Swaps in a minibinder against an Escherichia coli response regulator

A tyrosine stands out in one of the target's surface loops, next to a helical patch where proline, methionine and isoleucine mix with acidic side chains. The target is a two-component system response regulator from Escherichia coli, possibly only one domain of it, and the binder is a 76-residue helical miniprotein. All structures and binding outcomes here are computed, and none is measured in an assay.

Target: MVAIEVPALRQRREDIPLLADYFLQRFAERNRKAVKGFTPQAMDLLIHYDWPGNIRELENAVERAVVLLTGEYISERELPLAIASTSIPLVQSQDIQPLVEVEKEVILAALEKTGGNKTEAARQLGITRKTLLAKLSR

Starting binder: SKEYYRRRIRRLIRRIIRALRRSGKLSRIVKDYSIRNLRNVYREISSPSISSRELRRTLRELREVYYSFLAWLASQ

The predicted pose of the binder on its target:
Amino acid sequence: MVAIEVPALRQRREDIPLLADYFLQRFAERNRKAVKGFTPQAMDLLIHYDWPGNIRELENAVERAVVLLTGEYISERELPLAIASTSIPLVQSQDIQPLVEVEKEVILAALEKTGGNKTEAARQLGITRKTLLAKLSR
Amino acid sequence: SKEYYRRRIRRLIRRIIRALRRSGKLSRIVKDYSIRNLRNVYREISSPSISSRELRRTLRELREVYYSFLAWLASQ
Repeated sequence: MVAIEVPALRQRREDIPLLADYFLQRFAERNRKAVKGFTPQAMDLLIHYDWPGNIRELENAVERAVVLLTGEYISERELPLAIASTSIPLVQSQDIQPLVEVEKEVILAALEKTGGNKTEAARQLGITRKTLLAKLSR
Repeated sequence: SKEYYRRRIRRLIRRIIRALRRSGKLSRIVKDYSIRNLRNVYREISSPSISSRELRRTLRELREVYYSFLAWLASQ
């Protein structure tokens, strides 16, 4: 008889994307949803959470997220609160804020960090200076 | 036209991948996962059988992913 303890997910965080995708595919098929994956920030939350319920908790969180999902990507909005609150939430109390306003806030914050240097701000955001200027003019 | 939406989706995917690679805030695990999934989408939208409706939906959803990611980067 073998009494083997499966290592906690917090000790093998590199396995989380594979397991999450496995559960995602299963539940997406069962619910007949065309799900393309997790957003980068959602995956970041998944790998940083401690998973006290281990694999069973991950499976349940993914199942719930698929049931709640109306789009193609699981974001932090579909994750249970305990997981979504492992870092400071971006849109916790203003989840209806228009994308244009969020975009402007991000650009303005980057400009403040770079002392008004538009080229450096665009570089830090991974966009062109032209794109940054166009978005500010909206 | 389908090719119009394909070009826009491809450009957006490349923009997101560049932002992921330049980010110092995300672990290699998250970057690798995200880039692989975006490459899958890049491949999927090239299918001749994909509809204009699906392409428009994918473009809209990826734009939300991109702007949400930019907002997250700024909050670090």

At the start, the binder's second helix lays I29, V30 and Y33 across the patch around target P17, M43 and I47. Its third helix runs past the loop tyrosine, target Y73, and on to target P40 and Q41. Each trial makes one swap in the running best, which begins as this starting binder.

Trial 1. The binder with Y67→N is predicted to outbind the running best. In the third helix, Y67 lies against target L99 and E103 and hydrogen-bonds to the latter, whereas the shorter asparagine keeps no lasting hold on the target. The binder settles differently, and its T58 now meets target K36. Giving up the tyrosine's contacts may allow a better fit elsewhere, though the contacts alone do not establish this. N67 is carried forward.

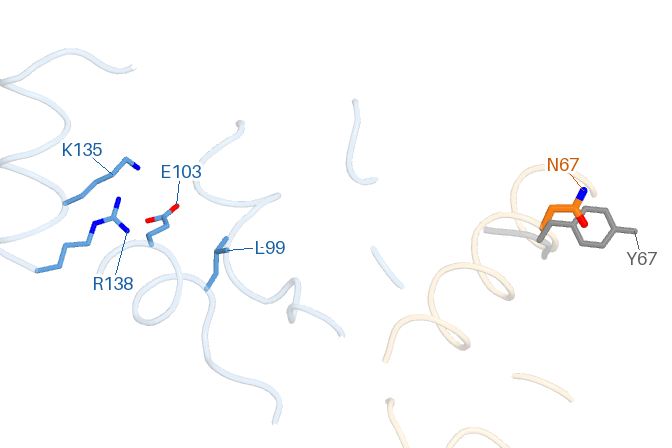
Y67→N near target L99 and E103, with the old side chain in gray, the new one in orange and target residues in blue. Each close-up shows one of several predicted models, with close polar atoms joined by dashes; the text goes by what most predictions agree on, which may be fewer bonds.

Trial 2. One would expect the S68→Y variant to bind the target more weakly than the running best. S68, in the third helix, hydrogen-bonds to target Q41. Tyrosine only grazes that glutamine, and the binder moves. Both side chains carry a hydroxyl, but tyrosine probably holds it too far out to make the same bond. S68 stays.

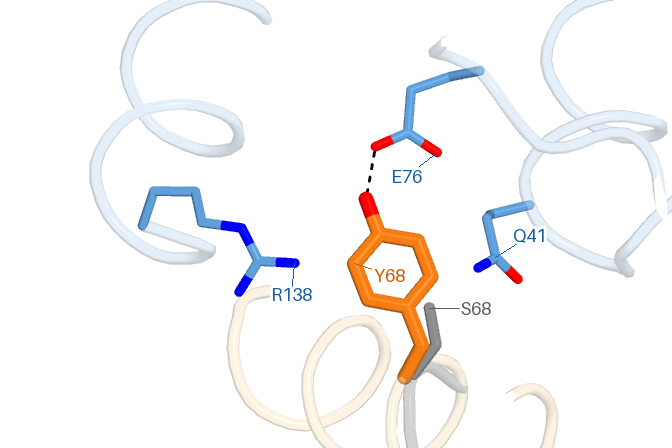
S68→Y near target Q41, E76 and R138, with the old binder laid onto the new pose.

Trial 3. Our calculations indicate that V30→M strongly disfavors complex formation. V30, in the second helix, nestles among target P40, M43, D44 and I47. With methionine there, the binder finds no reliable placement. Since methionine is also hydrophobic, the likely trouble is its length in a space that suits a compact side chain. V30 is kept.

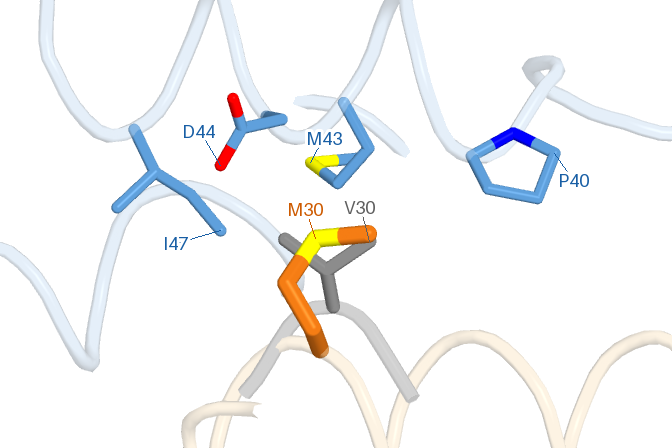
V30→M among target P40, M43, D44 and I47.

Trial 4. In the I29→W variant, the predicted association with the target is stronger than in the running best. I29, in the second helix, touches target E14, P17 and I47. Tryptophan keeps E14 and I47, leaves P17 and reaches R13. The binder adjusts its position, and its Y33 loses the hydrogen bond to target D21. The broad indole ring plausibly makes up for this by covering I47 and the aliphatic stems of the charged target residues. W29 joins N67 in the running best.

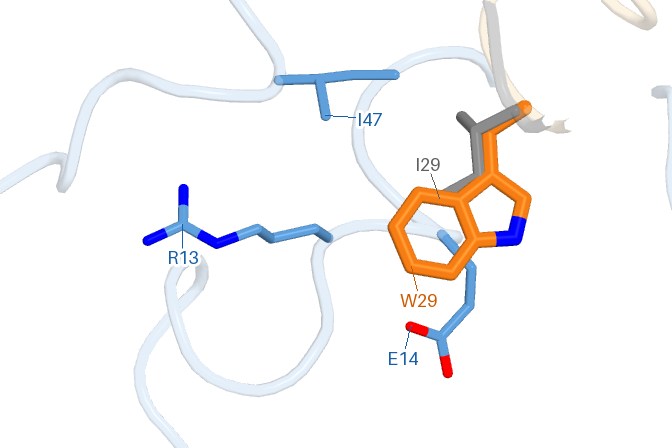
I29→W beside target R13, E14 and I47, with the old binder laid onto the new pose.

Trial 5. Annotation for W29→E: predicted to be a much worse binder. Glutamate gives up the ring's contacts with target R13 and I47 and touches only E14, while the binder is displaced. No salt bridge to R13 appears. Lost nonpolar coverage and a negative charge next to a target glutamate probably both contribute. W29 stays.

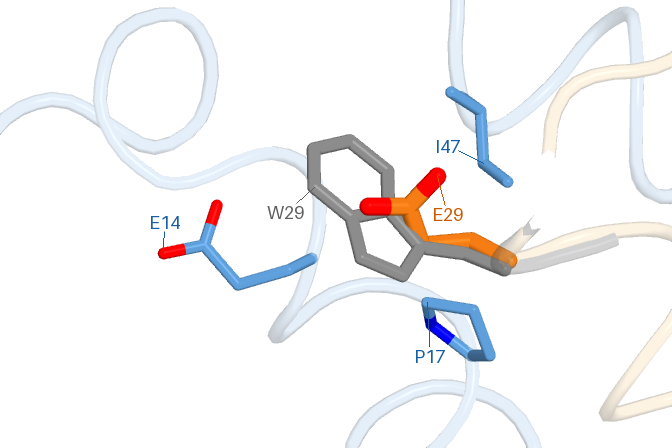
W29→E near target E14, P17 and I47, with the old binder laid onto the new pose.

Trial 6. The binder with W29→D is predicted to underperform the running best by a wide margin. The tryptophan's spread over target R13, E14 and I47 gives way to a short acidic side chain, and the complex has no dependable arrangement. Taken with glutamate, this suggests that the position needs hydrophobic surface and tolerates acids poorly. W29 is retained.

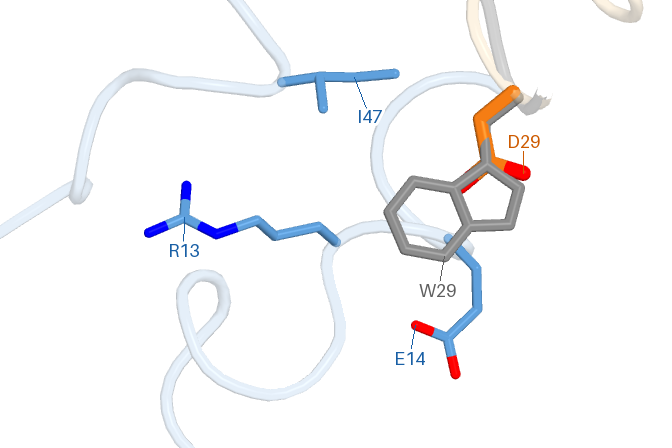
W29→D near target R13, E14 and I47, with the variant laid onto the earlier design's pose.

Trial 7. One would expect N37→H to loosen binding relative to the running best. N37, in the second helix, hydrogen-bonds to the backbone of target K36. Histidine instead leans on K36 and Y73 and hydrogen-bonds to the target tyrosine, with the binder repositioned. The new contacts apparently do not repay the lost backbone bond, which the small amide is well shaped to make. N37 stays.

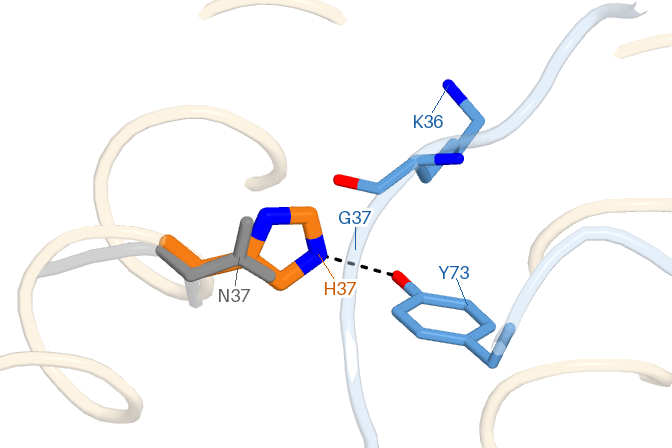
N37→H near target K36, G37 and Y73, with the old binder laid onto the new pose.

Trial 8. Our calculations indicate that V30→Y weighs heavily against complex formation. Valine's fit among target P40, M43, D44 and I47 is replaced by no well-defined binding mode. As with methionine, size is the likely cause, here in the form of a rigid ring that cannot fold out of the way. Valine is kept.

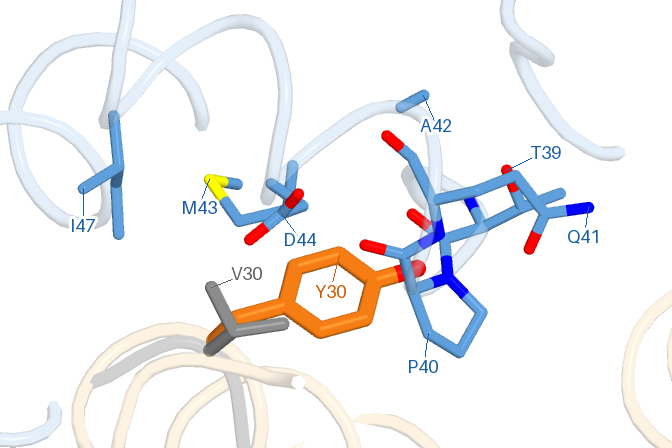
V30→Y near target P40, M43, D44 and I47, with the variant laid onto the earlier design's pose.

Trial 9. In the V30→F variant, the modelled association is far weaker than in the running best. Again the binder cannot be placed with any certainty. Phenylalanine lacks tyrosine's hydroxyl, so that polar group cannot be the whole problem. Methionine, tyrosine and phenylalanine are all larger than valine, which points to limited room between target P40 and I47. V30 remains.

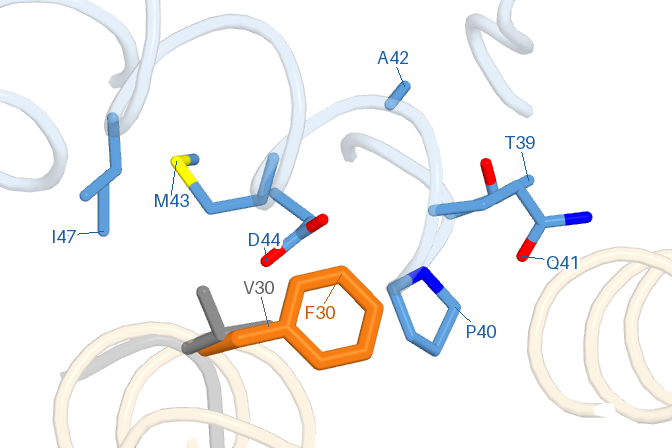
V30→F near target P40, M43, D44 and I47, with the variant laid onto the earlier design's pose.

Trial 10. Annotation for V65→K: expected to be a far poorer binder. V65, in the third helix, rests against target Y73. With lysine, no trustworthy arrangement of the complex emerges. A long, charged side chain is probably a poor substitute for a compact nonpolar one against this ring. V65 stays.

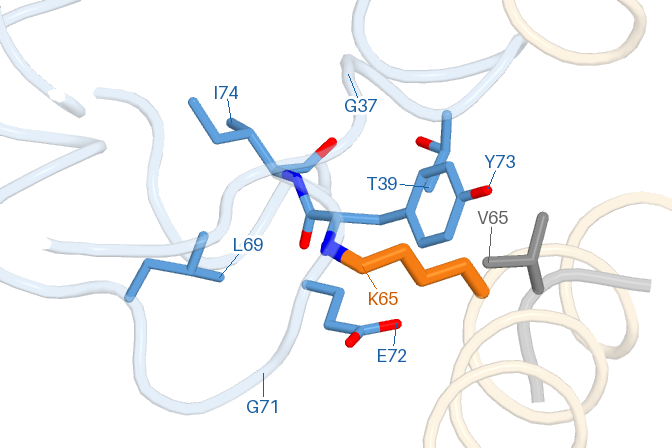
V65→K near target T39, E72 and Y73, with the variant laid onto the earlier design's pose.

Trial 11. The binder with V41→A is predicted to underperform the running best. Binder V41, in the second helix, only brushes target K36 and Y73. Alanine retains just the faint touch on Y73, and the binder sits differently. Such light contacts explain little, although valine may also help support the binder's helices. The valine is kept.

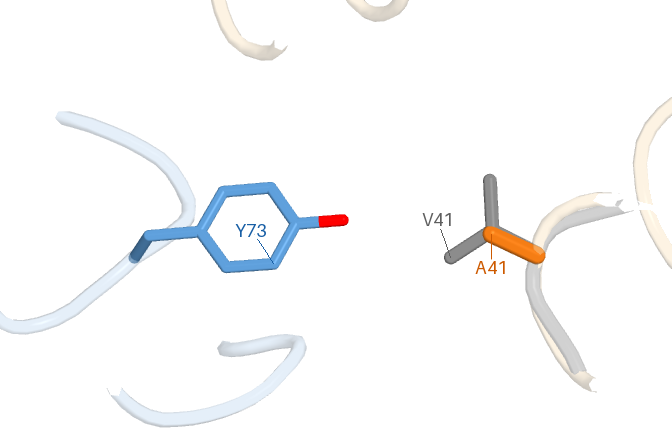
V41→A near target Y73, with the old binder laid onto the new pose.

Trial 12. One would expect the V65→A variant to bind much more weakly than the running best. Alanine still touches target Y73, but the binder rearranges: its Y66 comes against target P40 and Y73, while its W72 leaves target Q41 and D44. Valine's bulk may set how the third helix lies, so trimming it costs contacts two turns away. Neither the smaller alanine nor the longer lysine replaces it, and V65 stays.

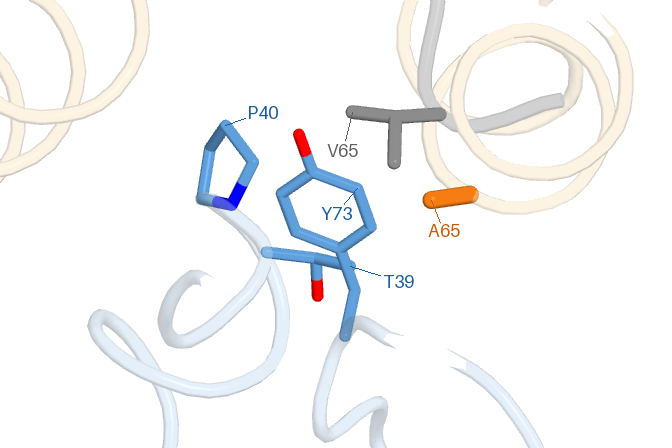
V65→A near target T39, P40 and Y73.

Trial 13. Our calculations indicate that S68→E strongly disfavors complex formation. The serine's hydrogen bond to target Q41 disappears, and glutamate forms a salt bridge with target R77 as the binder changes position. A new ion pair is evidently no guarantee of a gain. Both replacements at this position are larger and lose the Q41 bond, suggesting that a short polar side chain fits best. S68 is retained.

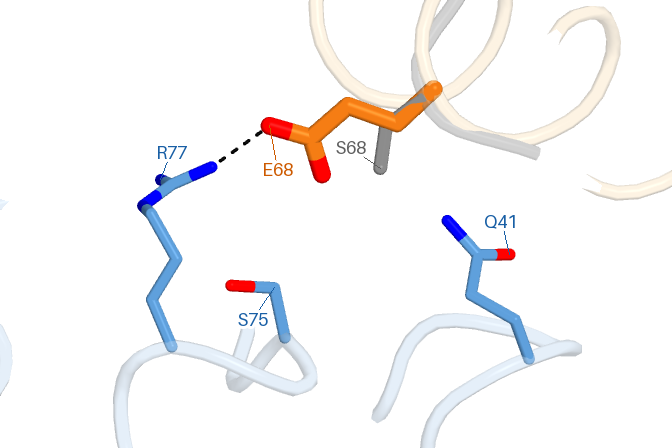
S68→E near target Q41, S75 and R77, with the old binder laid onto the new pose.

Trial 14. In the L26→F variant, the predicted hold on the target is weaker than in the running best. L26, in the loop before the second helix, lies against target D44. Phenylalanine keeps that contact and adds target P40, but the binder moves, parting its V30 from target I47 and its F69 from target P40. The ring seems to win its own contact at its neighbors' expense. L26 stays.

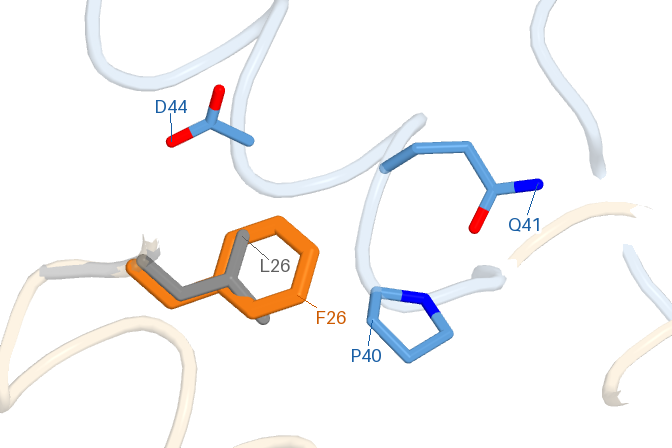
L26→F beside target P40, Q41 and D44.

Trial 15. Annotation for R36→Q: probably a worse binder, according to the prediction. Binder R36, in the second helix, forms a salt bridge with target D21 in the starting design, but has no persistent partner in the running best. Glutamine has none either, so direct contacts do not explain the result. A positive charge may help at a distance near this acidic surface. R36 is kept.

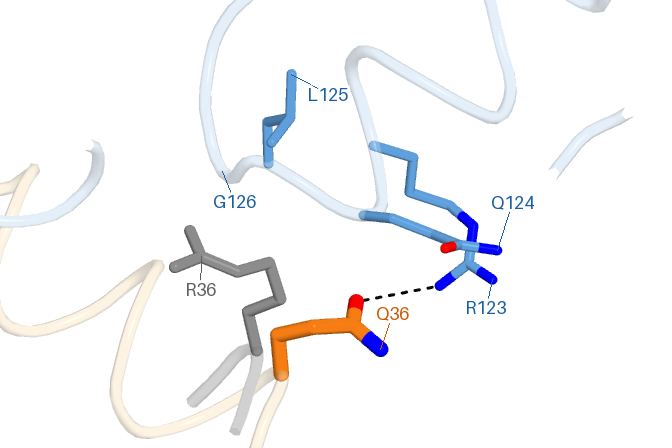
R36→Q with target R123, Q124, L125 and G126.

Trial 16. The binder with Y33→M is predicted to fall far short of the running best. Y33, in the second helix, lies against target P17, D21, F38 and M43 and hydrogen-bonds to the backbone of F38. Methionine leaves the binder without a credible docking position. It offers neither a flat ring nor a hydroxyl, and this swap cannot tell which loss matters more. Y33 stays.

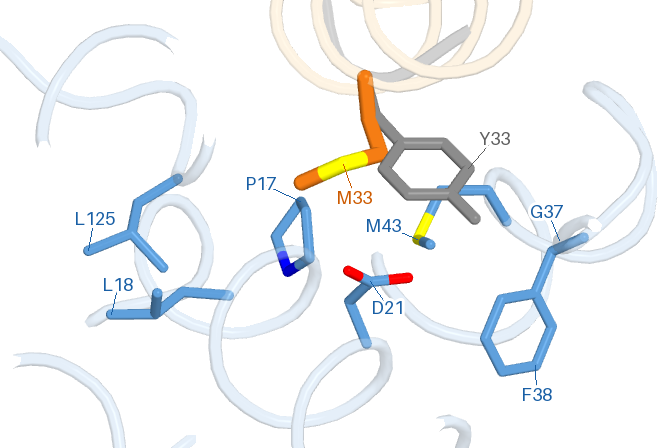
Y33→M near target P17, D21, F38 and M43, with the variant laid onto the earlier design's pose.

Trial 17. One would expect the D32→N variant to bind the target more tightly than the running best. Neither side chain at this second-helix position makes a sustained contact with the target, so the contacts offer no explanation. The swap removes a negative charge with little change in shape, which might ease long-range repulsion from target acids such as E14 and D21. N32 is carried forward with W29 and N67.

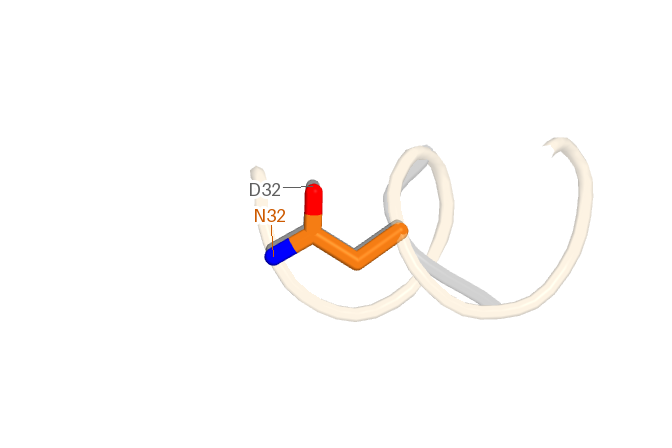
D32→N, with no target residue close enough to be drawn.

Trial 18. Our calculations indicate that R28→P is roughly neutral toward complex formation. Neither arginine nor proline engages the target consistently, although the binder's placement changes. Proline usually disrupts helices, but this position is near the start of the second helix, where it is more easily accommodated. With no clear gain, R28 stays.

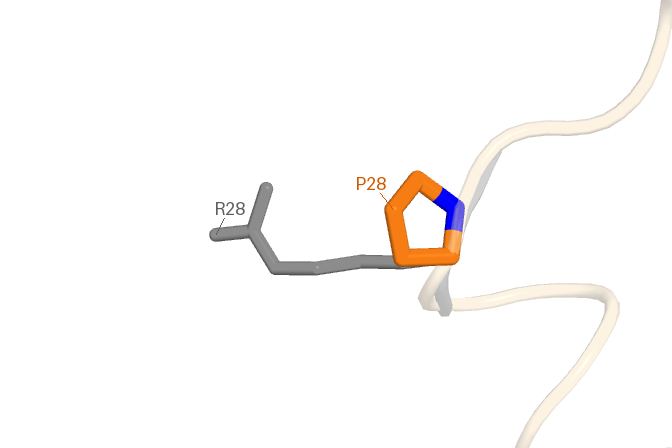
R28→P, with the old binder laid onto the new pose and no target residue close enough to be drawn.

The best design overall carries I29→W, D32→N and Y67→N. It is predicted to bind far better than the starting binder, and its interface is modelled with confidence.

Final binder: SKEYYRRRIRRLIRRIIRALRRSGKLSRWVKNYSIRNLRNVYREISSPSISSRELRRTLRELREVYNSFLAWLASQ

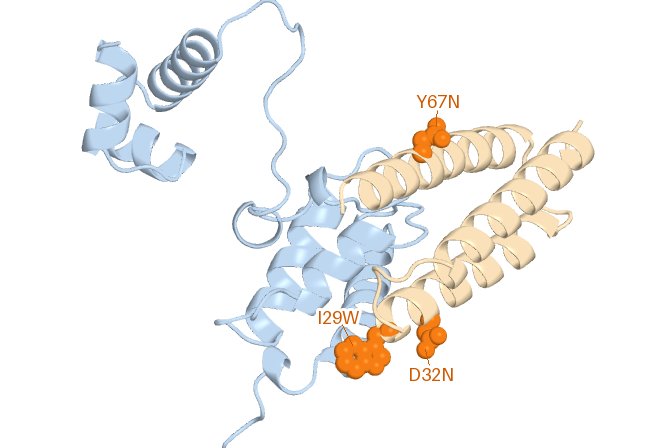
The whole final complex, with the target in pale blue, the binder in pale orange and the side chains that differ from the start as orange spheres.

Against the target's helical patch, the predictions favor a broad hydrophobic ring at binder position 29, covering target R13, E14 and I47, and a compact valine at 30, among target P40, M43, D44 and I47. At 33 they favor tyrosine, which combines nonpolar contact with a hydrogen bond to the backbone of target F38. Along the target's loops, they favor binder N37 bonding to the K36 backbone and binder V65 against Y73. Binder S68 supplies a short polar partner for target Q41, and leucine is preferred to phenylalanine at 26.

The modelled interface also includes binder L20 and F69 on target P40, binder L62 on target Y73, binder E61 at the backbone of target E72, and binder W72 on target Q41 and D44. Salt bridges join binder E44 to target K36 and binder R57 to target E72. None of these binder positions is varied in the trials.

Where direct contact is faint or absent, the predictions favor asparagine at binder positions 32 and 67, arginine at 36 and valine at 41, for less certain reasons. They disfavor acids at 29, larger side chains at 30 and 68, methionine at 33, and either shrinking or charging 65. Added contacts are also worth little here when they come at the cost of those that already seat the binder.